Target, the CRISPR-associated endoribonuclease Cas2 from Thermoprotei: MFLITNIIKVKSIKNIVKKYLVVYDITDDKVRLKVSSILKDSGGTRIQYSAFILEVDEDILNEILLRIRRIIGSEKGKVVAIPLCKRDYERMITILHNYYLPREDEVVI
Starting antibody, heavy-chain and light-chain variable domains: VH: QVQLKESGPGLVAPSQSLSITCTVSGFSLRSNAVNWVRQPPGKGLEWLGMIFSARTTYYNSALKSRLSISKDNSKSQVFLKMNSLHTDDTARYYCAREGDIPLDYWGQGTTLTVSS VL: DIQMTQSPASLSASVGETVTITCRASGNSKSPLAWYQQKQGKSPQLLVYYASQLADGVPSRFSGSGSGTQYSLKINSLQPEDFGSYYCQHPDEYSTTFGGGTKLEIK

Here is the predicted structure of the unmutated complex.
Amino acid sequence: MFLITNIIKVKSIKNIVKKYLVVYDITDDKVRLKVSSILKDSGGTRIQYSAFILEVDEDILNEILLRIRRIIGSEKGKVVAIPLCKRDYERMITILHNYYLPREDEVVI
Amino acid sequence: QVQLKESGPGLVAPSQSLSITCTVSGFSLRSNAVNWVRQPPGKGLEWLGMIFSARTTYYNSALKSRLSISKDNSKSQVFLKMNSLHTDDTARYYCAREGDIPLDYWGQGTTLTVSS
Amino acid sequence: DIQMTQSPASLSASVGETVTITCRASGNSKSPLAWYQQKQGKSPQLLVYYASQLADGVPSRFSGSGSGTQYSLKINSLQPEDFGSYYCQHPDEYSTTFGGGTKLEIK
């Protein structure tokens, strides 16, 4: 259990950058590729084939989600964006076995 | 409770500039995009452009050199500017909300007449 | 930009008839398509989004269908309030295109 040593009075603060875990499950290959391209082009860090970490403020996140909504349209799919506080992100647990993420110039379907 | 209302000059001379304000209520410009659409008398709908929550803008490619869209989140206002007006720009101008559902709420529109 | 071909441009029909309006997108697109109704002197109103979802308050006699490049709006059992203009709308990643419109008139 962490204690915040300085209590921060939070007003409606614009432009606070946060980490977001974005995961998606999209059936159509072309739509899935476009969604991953949006996340990559927005500065997202891929952590799995269909999962990214974004470090953006809320306005930018909302814009990314709207662009993804336009691309998915009526296709079958789901996108989940989860805000992560610094502590939860630092506690990420990873298990790797013969798993290799694509290179930046590689097409992921 | 979602509302959009356009306000503009009504009549403008050719070669001058247009400035129209869309005032919104019942939703946030920080989580929704706003689109601009016009309709010349007796004709169809023509998309002009849009502004996203983080201020990224996109424009109709045929009009891009003359258009500018901006917003003021604190005033709940979106602005459309168009330069070098022609009589062909005479139309009713609308703003419309885009969120999870596309263009689900429209303003009543404001008429622009470009005439000497 | 994607071109939208909407047909017919005008249509005359009687109350109680069933009509179909179509839109075809240029190229092979899977983008969502929306349908709007505009009564004379009024703002457009959303009828259908994502090809087949009815907007709130839209009567069940309206239905949208289609996929890929070809989409349809069907109006069963026309009512007097259904006369007006209809537009399809195709958004892509960076723009939006409307069809040319269909004027639905009472016969």

Cas2 is best known for working with Cas1 when CRISPR systems store new spacers. Everything here, poses and effects alike, was computed from interface models and never tested at the bench. Residues are numbered sequentially along each chain.

The site combined helices and loops on the target. It was rich in positive charge (Lys30, Lys34, Arg67, Arg69, Arg70), with acids at Asp59 and Glu63, greasy patches at Leu65, Leu66 and Ile71, and a loop at Gly73 to Glu75. In the starting model, heavy-chain Arg30 paired with target Asp59, heavy-chain Phe52 lay over Glu63, Leu66 and Arg67, and heavy-chain Glu98 and Asp100 formed salt bridges with Arg70 and Arg69. Light-chain Glu93 paired with Arg67, and light-chain Asp92 and Ser95 made backbone H-bonds to Arg70.

## Trial 1: light-chain K30Y/P91F

Light-chain Lys30 formed a salt bridge with target Asp28, while light-chain Pro91 only grazed target Arg70.

Here's what the pair did to this binder: it raised predicted affinity, and both mutations went into the working design. Tyr30 gave up the salt bridge and settled against target Lys30, Val31 and Ile71, and Phe91 stacked up against Arg70. Light-chain Tyr94 also gained an H-bond and packing on Arg67, though light-chain Thr96 lost its H-bond to Arg70. Aromatic rings probably suited this mix of greasy and cationic side chains, but the two mutations weren't separated.

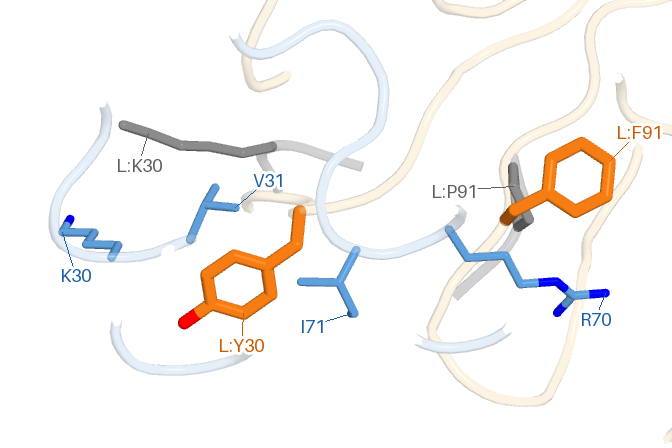
Light-chain K30Y and P91F near target Lys30, Val31, Arg70 and Ile71, with the old side chains gray, the new ones orange and the target blue. Each close-up shows one of several predicted models, with close polar atoms joined by dashes; a bond that most other predictions lack is treated as absent in the text.

## Trial 2: heavy-chain A54V / light-chain Y94L

Heavy-chain Ala54 sat on target Asp59, Ile60 and Glu63, with a backbone H-bond to Glu63. Light-chain Tyr94 packed on Arg67 and H-bonded to it.

What this pair did, basically, was reduce predicted binding by a wide margin, so the working design stayed put. Val54 kept the packing but lost the backbone H-bond. Leu94 still covered Arg67 but, having no polar group on its side chain, couldn't H-bond to it. Those losses may explain the drop, though not which mutation mattered more.

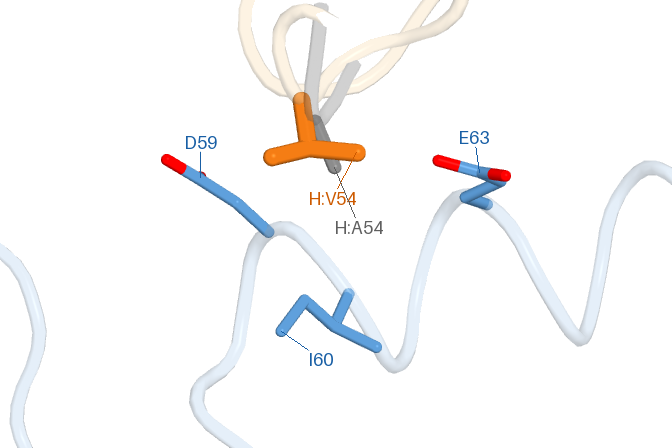
Heavy-chain A54V near target Asp59, Ile60 and Glu63.

## Trial 3: heavy-chain E98W/D100K

Both old residues were acids facing arginines: Glu98 paired with target Arg70 and also touched Leu66, and Asp100 paired with Arg69.

This pair is worth a look, because it was predicted to impair binding to the target severely. The working design didn't change. The model couldn't place the variant reliably, so there are no new contacts to read. The likely trouble was charge: Trp98 can't form a salt bridge, and Lys100 would bring a positive charge towards Arg69.

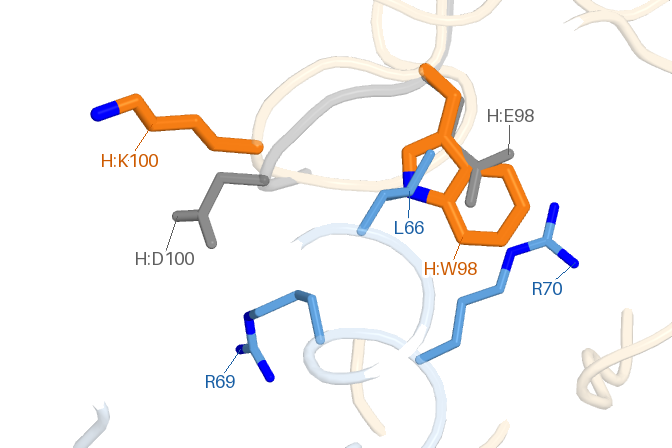
Heavy-chain E98W and D100K near target Leu66, Arg69 and Arg70, with the variant laid onto the earlier design's pose.

## Trial 4: heavy-chain S53K/T56H / light-chain P32Q/E93D

Heavy-chain Ser53 H-bonded to the backbone of target Asp59 and Glu63, and heavy-chain Thr56 H-bonded to Glu63. Light-chain Pro32 packed on Arg70 and Gly73. Light-chain Glu93 formed salt bridges with Lys34 and Arg67 and lay against Ile38, Arg67 and Ile71.

The four mutations, applied to this binder, yielded what was predicted to be a much looser binder of the target, and none was kept. No trustworthy placement came out of the model, so the contacts can't assign blame. One plausible factor is size, since Lys and His are far bulkier than the Ser and Thr they replaced.

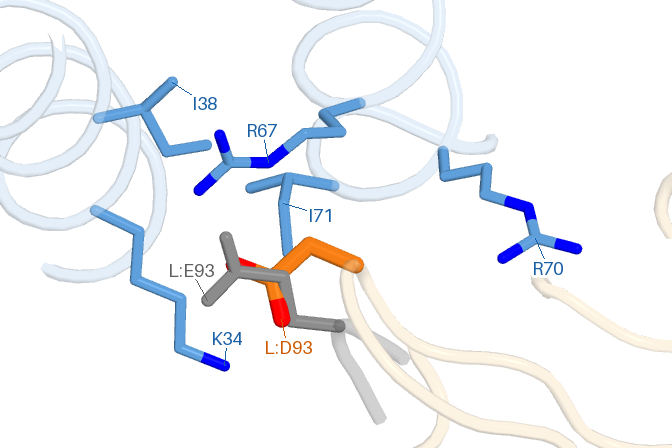
Light-chain E93D near target Lys34, Ile38, Arg67, Arg70 and Ile71.

## Trial 5: heavy-chain F52W / light-chain F91W

Heavy-chain Phe52 packed on target Glu63, Leu66 and Arg67; light-chain Phe91 packed on Arg70.

Here's what the two tryptophans did to this binder: they lowered predicted affinity, and the working design stood. Locally they looked fine. Trp52 added packing on Arg70, and Trp91 added a side-chain H-bond to the Arg70 backbone. But light-chain Glu93 lost its salt bridge and packing with Arg67, and heavy-chain Glu98 let go of Leu66. Perhaps the larger rings pushed their neighbors out of place.

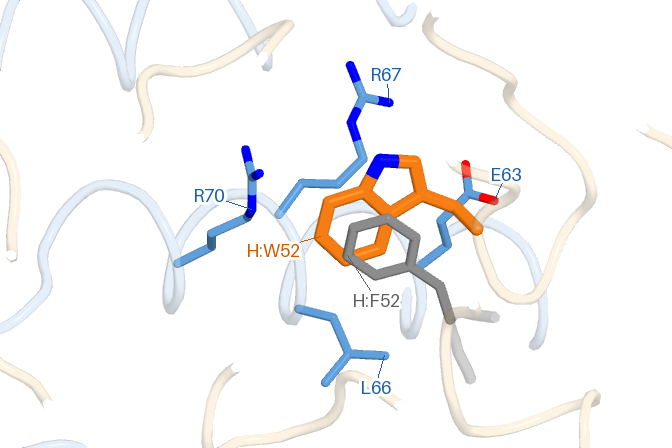
Heavy-chain F52W near target Glu63, Leu66, Arg67 and Arg70.

## Trial 6: heavy-chain S53H/E98V

Ser53 still held the backbone of target Asp59 and Glu63 through its side chain, and Glu98 still paired with Arg70 while touching Leu66.

What this pair did, basically, was cut predicted binding heavily, and it was dropped. Again the model found no pose worth trusting. Val98 is uncharged and can't replace the salt bridge to Arg70, which is a likely part of the problem. The share due to His53 is unknown.

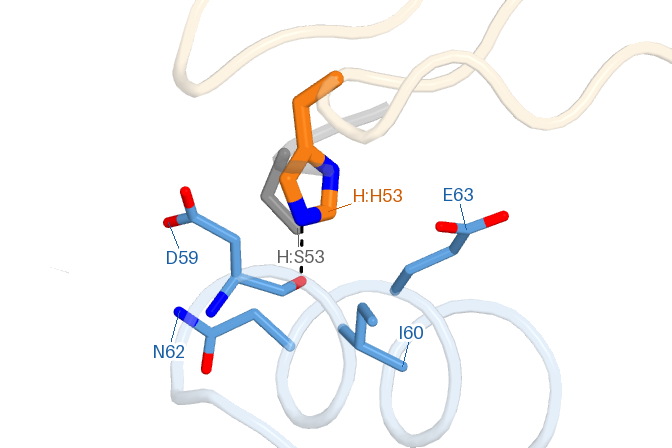
Heavy-chain S53H near target Asp59, Ile60, Asn62 and Glu63.

## Trial 7: heavy-chain S31T / light-chain F91Y/D92S/Y94N

Heavy-chain Ser31 was only marginally close to target Asn62. Light-chain Phe91 packed on Arg70, Asp92 made a backbone H-bond to Arg70, and Tyr94 packed on and H-bonded to Arg67.

This set is worth a look, because it was predicted to impair binding to the target, and the working design was left alone. Tyr91 and Ser92 kept their predecessors' contacts, and Thr31 remained marginal. Asn94 lost its hold on Arg67, probably because it has no ring to lay over it. New backbone H-bonds from heavy-chain Arg55 and Thr56 to Glu63, and one from the light-chain Thr96 side chain to Arg70, didn't make up for it.

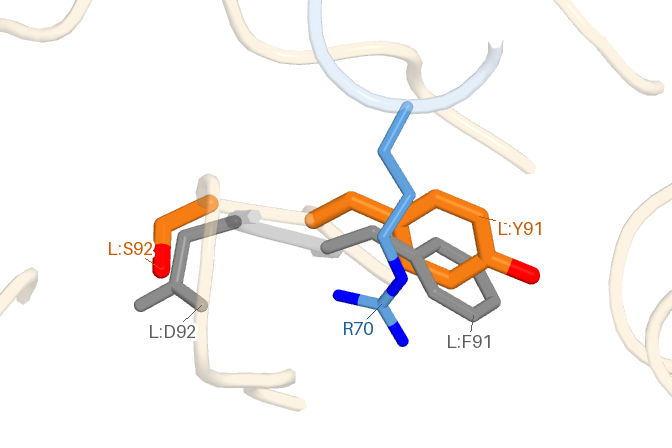
Light-chain F91Y and D92S near target Arg70.

## Trial 8: heavy-chain S53Y / light-chain S95M

Heavy-chain Ser53 had the same two H-bonds to the target backbone, at Asp59 and Glu63. Light-chain Ser95 made a backbone H-bond to Arg70.

The pair, applied to this binder, yielded a far looser binder of the target by prediction, and wasn't adopted. Tyr53 packed on Asn62, Glu63 and Leu66 but lost both H-bonds, while Met95 kept its backbone one. Tyr is probably too large to sit where Ser did, though Met95 can't be cleared entirely.

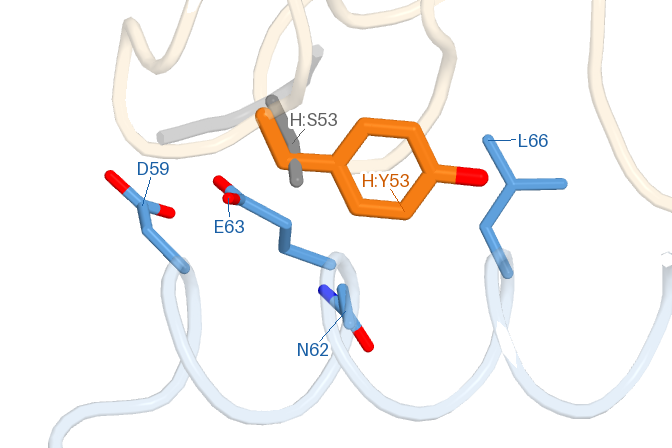
Heavy-chain S53Y near target Asp59, Asn62, Glu63 and Leu66.

## Trial 9: light-chain S31G/P32S

The Ser31 side chain H-bonded to the backbone of target Arg70, and Pro32 packed on Arg70 and Gly73.

Here's what the pair did to this binder: it raised predicted affinity, and the working design now carried both mutations. Gly31 did little beyond sitting near Gly73 and Ser74, but the Ser32 side chain H-bonded to the backbone of Arg70 and Gly73. Light-chain Tyr30 shifted from Ile71 to Glu75 and gained a backbone-to-backbone H-bond with Ser74. A small polar side chain probably fits this exposed backbone better than proline, which has no side-chain H-bonding group.

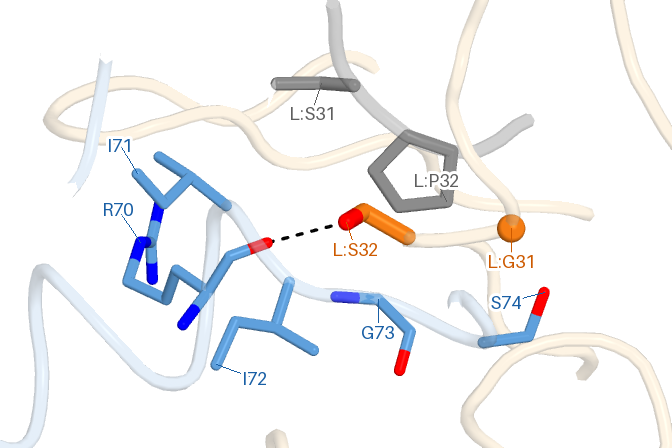
Light-chain P32S and S31G near target Arg70, Ile71, Ile72, Gly73 and Ser74.

## Trial 10: heavy-chain R30K / light-chain G31L/Y50S/Q53Y

Heavy-chain Arg30 packed on and paired with target Asp59, with a backbone H-bond to Asn62. Light-chain Tyr50 lay on Arg69 and Gly73, Gly31 made slight contact, and Gln53 had no lasting contact.

What this set did, basically, was reduce predicted binding, so the working design was retained. Lys30 reached Asn15 and kept the backbone H-bond, but lost Asp59. Ser50 was too small to cover Arg69 as Tyr had. Leu31 picked up backbone H-bonds to Ser74, and Tyr53 touched nothing steadily. Losing the Asp59 salt bridge is a reasonable suspect, but only one of several.

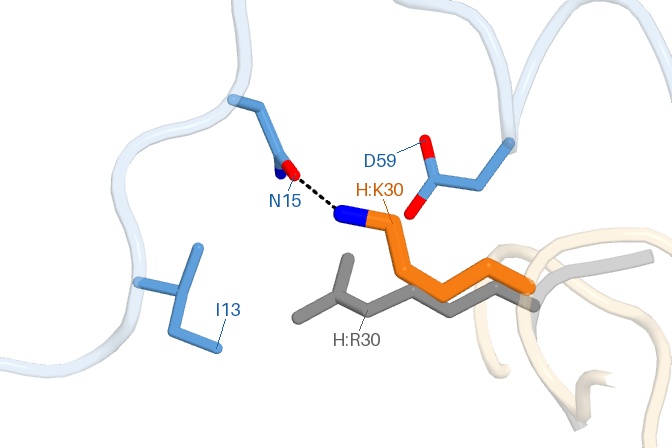
Heavy-chain R30K near target Ile13, Asn15 and Asp59.

## Trial 11: heavy-chain D100F / light-chain D92N

By now heavy-chain Asp100 was only loosely near target Arg69. Light-chain Asp92 still made its backbone H-bond to Arg70.

This pair is worth a look, because it wasn't predicted to move binding to the target noticeably. It wasn't carried forward. Phe100 packed on Leu65, Leu66 and Arg69, a sensible match for a greasy ring, and Asn92 kept the backbone H-bond. Against that, light-chain Glu93 lost packing on Ile38 and Arg67, which may have cancelled the gain.

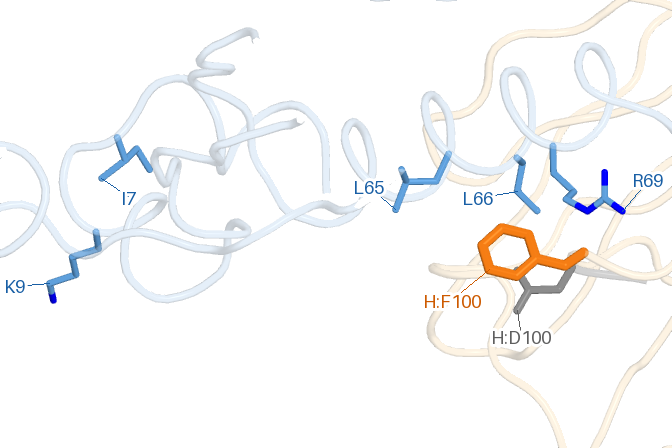
Heavy-chain D100F near target Ile7, Lys9, Leu65, Leu66 and Arg69.

## Trial 12: light-chain Y30R/Q53N

Tyr30 packed on target Val31 and Glu75 and shared a backbone H-bond with Ser74. Gln53 had no steady partner.

The pair, applied to this binder, yielded a predicted binder of the target about equivalent to the working design, which was kept. Arg30 packed on Val31 and Ile71, and its side chain H-bonded to the Ile71 backbone, but it also sat near the like-charged Lys34. Asn53 stayed idle. Gains and costs probably balanced, with Ser32 losing its H-bond to Gly73.

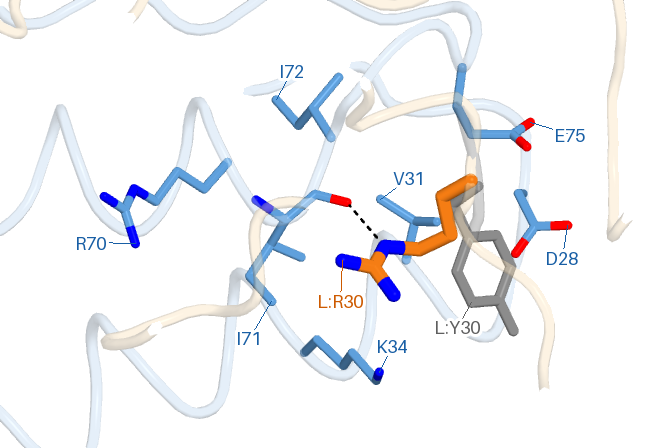
Light-chain Y30R near target Asp28, Val31, Lys34, Arg70, Ile71, Ile72 and Glu75.

## Trial 13: heavy-chain R30I/S31N / light-chain E93K/Y94F

Heavy-chain Arg30 held target Asp59, and Ser31 was marginal. Light-chain Glu93 paired with Arg67 and packed on Ile38 and Ile71, while Tyr94 packed on Arg67.

Here's what the four did to this binder: they lowered predicted affinity drastically, and all were discarded. Ile30 kept only the backbone H-bond to Asn62. Lys93 still touched Ile38 and Ile71 but lost Arg67, and Phe94 lost steady contact. The charge changes, at Asp59 and at Arg67, are the likeliest causes.

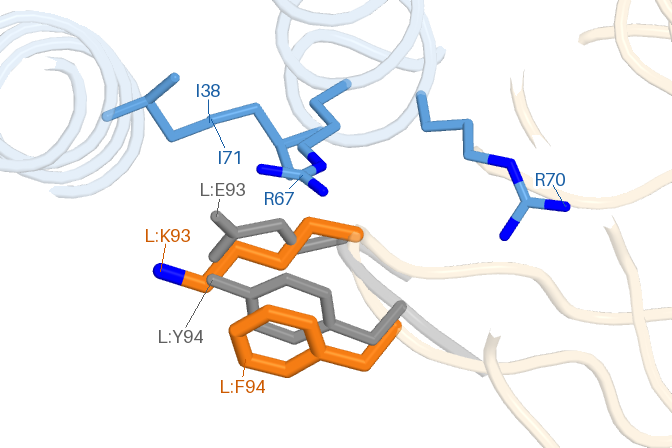
Light-chain E93K and Y94F near target Ile38, Arg67, Arg70 and Ile71.

## Trial 14: light-chain Y30I/Y50R

Tyr30 had its contacts with target Val31, Glu75 and Ser74, and Tyr50 lay on Arg69 and Gly73.

What this pair did, basically, was leave predicted binding about as it was, and the working design kept both tyrosines. Ile30 moved onto target Lys30 and Ile71. Arg50 packed on Arg69, Gly73 and Ser74 despite the like charge, perhaps because its long side chain can lie along the surface. Light-chain Glu93 regained Lys34, while heavy-chain Ala54 lost its backbone H-bond to Glu63.

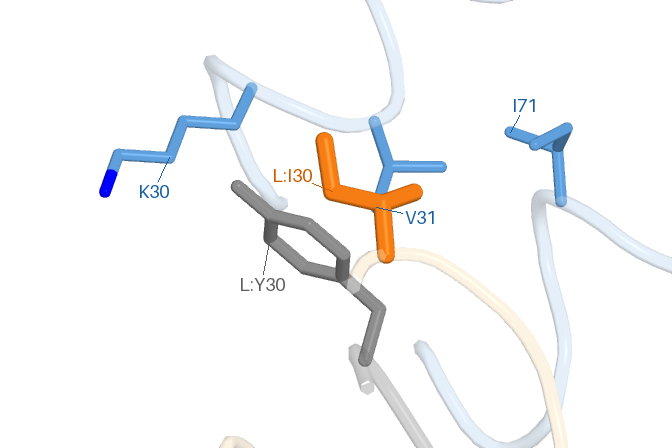
Light-chain Y30I near target Lys30, Val31 and Ile71, with the old binder laid onto the new pose.

## Trial 15: heavy-chain F52L / light-chain T96I

Heavy-chain Phe52 covered target Glu63, Leu66 and Arg67. Light-chain Thr96 H-bonded to Arg70.

This pair is worth a look, because it wasn't predicted to shift binding to the target by much, and it wasn't adopted. Leu52 touched only Glu63, Ile96 hardly met Arg70, and heavy-chain Ser53 lost its H-bonds. New backbone H-bonds from heavy-chain Arg55 and Thr56 to Glu63 may have compensated.

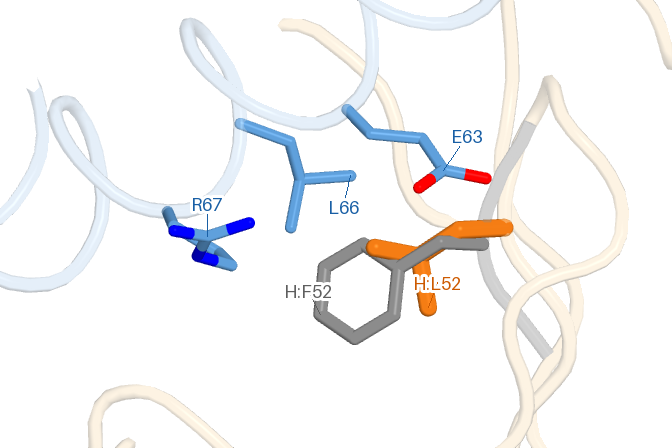
Heavy-chain F52L near target Glu63, Leu66 and Arg67.

## Trial 16: heavy-chain E98K / light-chain F91E

Heavy-chain Glu98 paired with target Arg70 and packed on it and Leu66. Light-chain Phe91 packed on Arg70 too.

The pair, applied to this binder, yielded a much looser predicted binder of the target, and the working design held. The model had no dependable placement to offer. Lys98 would put like charge against Arg70, a likely reason, though the loss of the Phe91 ring came with it.

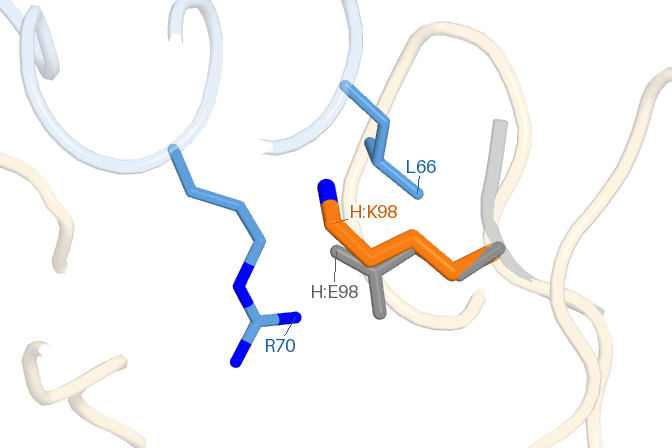
Heavy-chain E98K near target Leu66 and Arg70, with the variant laid onto the earlier design's pose.

## Trial 17: heavy-chain A54K/D100V / light-chain G31H/F91Q

Heavy-chain Ala54 packed on target Asp59, Ile60 and Glu63 and made a backbone H-bond to Glu63. Heavy-chain Asp100 and light-chain Gly31 were peripheral, and light-chain Phe91 packed on Arg70.

Here's what the four did to this binder: they lowered predicted affinity sharply, and none was retained. Lys54 found a salt bridge with Asp57 but lost Glu63. Gln91 still touched Arg70, without an aromatic ring. Val100 and His31 stayed peripheral. The bulk of Lys54 may have been the problem, since heavy-chain Met50 and Glu98 also lost packing on Arg70.

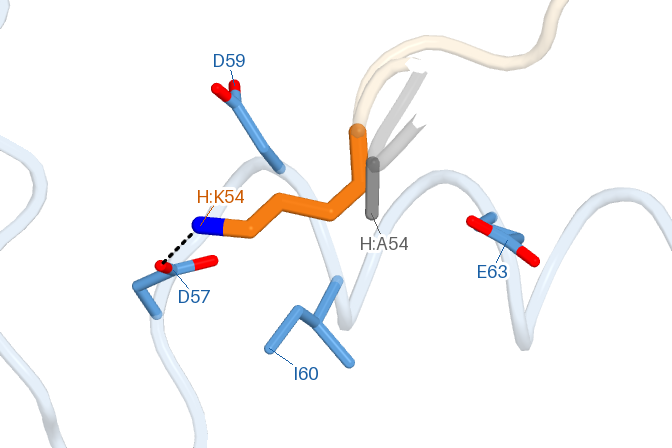
Heavy-chain A54K near target Asp57, Asp59, Ile60 and Glu63.

## Trial 18: heavy-chain A54G/Y58E/D100F / light-chain Y50R

Ala54 had the contacts just described. Heavy-chain Tyr58 had no steady contact, Asp100 was loosely near target Arg69, and light-chain Tyr50 packed on Arg69 and Gly73.

What this set did, basically, was boost predicted binding, and all four mutations joined the working design. Gly54 kept the backbone H-bond to Glu63 and added a backbone-to-backbone one with Asp59. Glu58 formed a salt bridge with Arg67, Phe100 packed on Leu65, Leu66 and Arg69, and Arg50 kept Tyr50's contacts. New opposite-charge pairing at Arg67 probably helped, but the credit can't be divided.

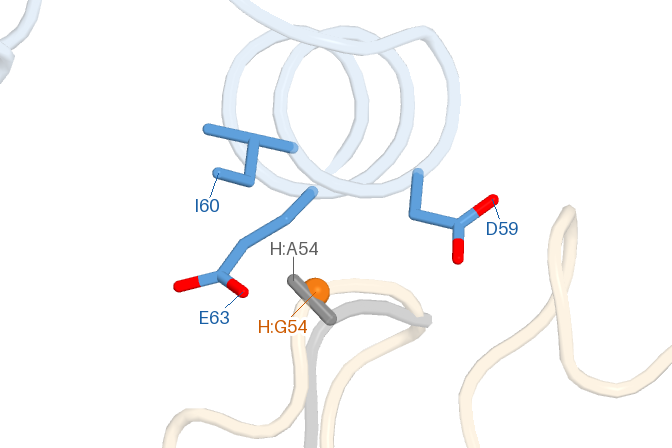
Heavy-chain A54G near target Asp59, Ile60 and Glu63.

## Where it ended up

The Trial 18 design was the overall best, predicted to bind far better than the start: VH: QVQLKESGPGLVAPSQSLSITCTVSGFSLRSNAVNWVRQPPGKGLEWLGMIFSGRTTEYNSALKSRLSISKDNSKSQVFLKMNSLHTDDTARYYCAREGFIPLDYWGQGTTLTVSS VL: DIQMTQSPASLSASVGETVTITCRASGNSYGSLAWYQQKQGKSPQLLVYRASQLADGVPSRFSGSGSGTQYSLKINSLQPEDFGSYYCQHFDEYSTTFGGGTKLEIK

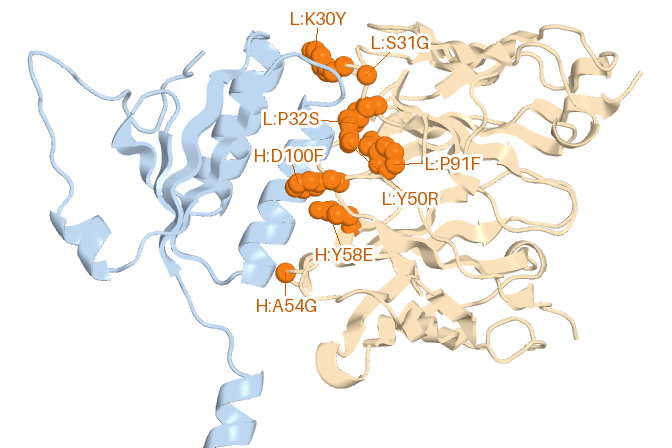
The whole final complex, target pale blue and binder pale orange, with the side chains that differ from the start as orange spheres.

## What this target wants from a binder

The predictions favored acids facing the arginines. Heavy-chain Glu98 sat opposite Arg70, and every swap there (Trp, Val, Lys) came with a large predicted loss, though always alongside another mutation. Light-chain Glu93 looked similar: Asp and Lys both fell within heavily losing sets. Heavy-chain Glu58 was a promising partner for Arg67, seen once.

Near Asp59 and Glu63, they favored small residues: Ser at heavy-chain 53, where Lys, His and Tyr all went badly, and Gly or Ala at 54, where Val and Lys did. Heavy-chain Arg30 suited Asp59 better than Lys or Ile, again judging from grouped mutations.

Aromatics belonged at light-chain 91, where Phe did better than Trp, Tyr, Gln or Glu in the sets tried, and at light-chain 94, where no replacement for Tyr held up. At heavy-chain 100, Phe over Leu65 and Leu66 was neutral in one set and part of a gain in another. Heavy-chain Phe52 made broad contact, yet Leu in its place cost little.

Some positions were forgiving. Light-chain 30 took Tyr, Arg or Ile with similar results, and light-chain 50 accepted Arg but was less promising as Ser. Ser suited light-chain 32, by the Arg70 backbone. Above all, avoid placing positive charge at heavy-chain 98 or light-chain 93, or bulk at heavy-chain 53 and 54.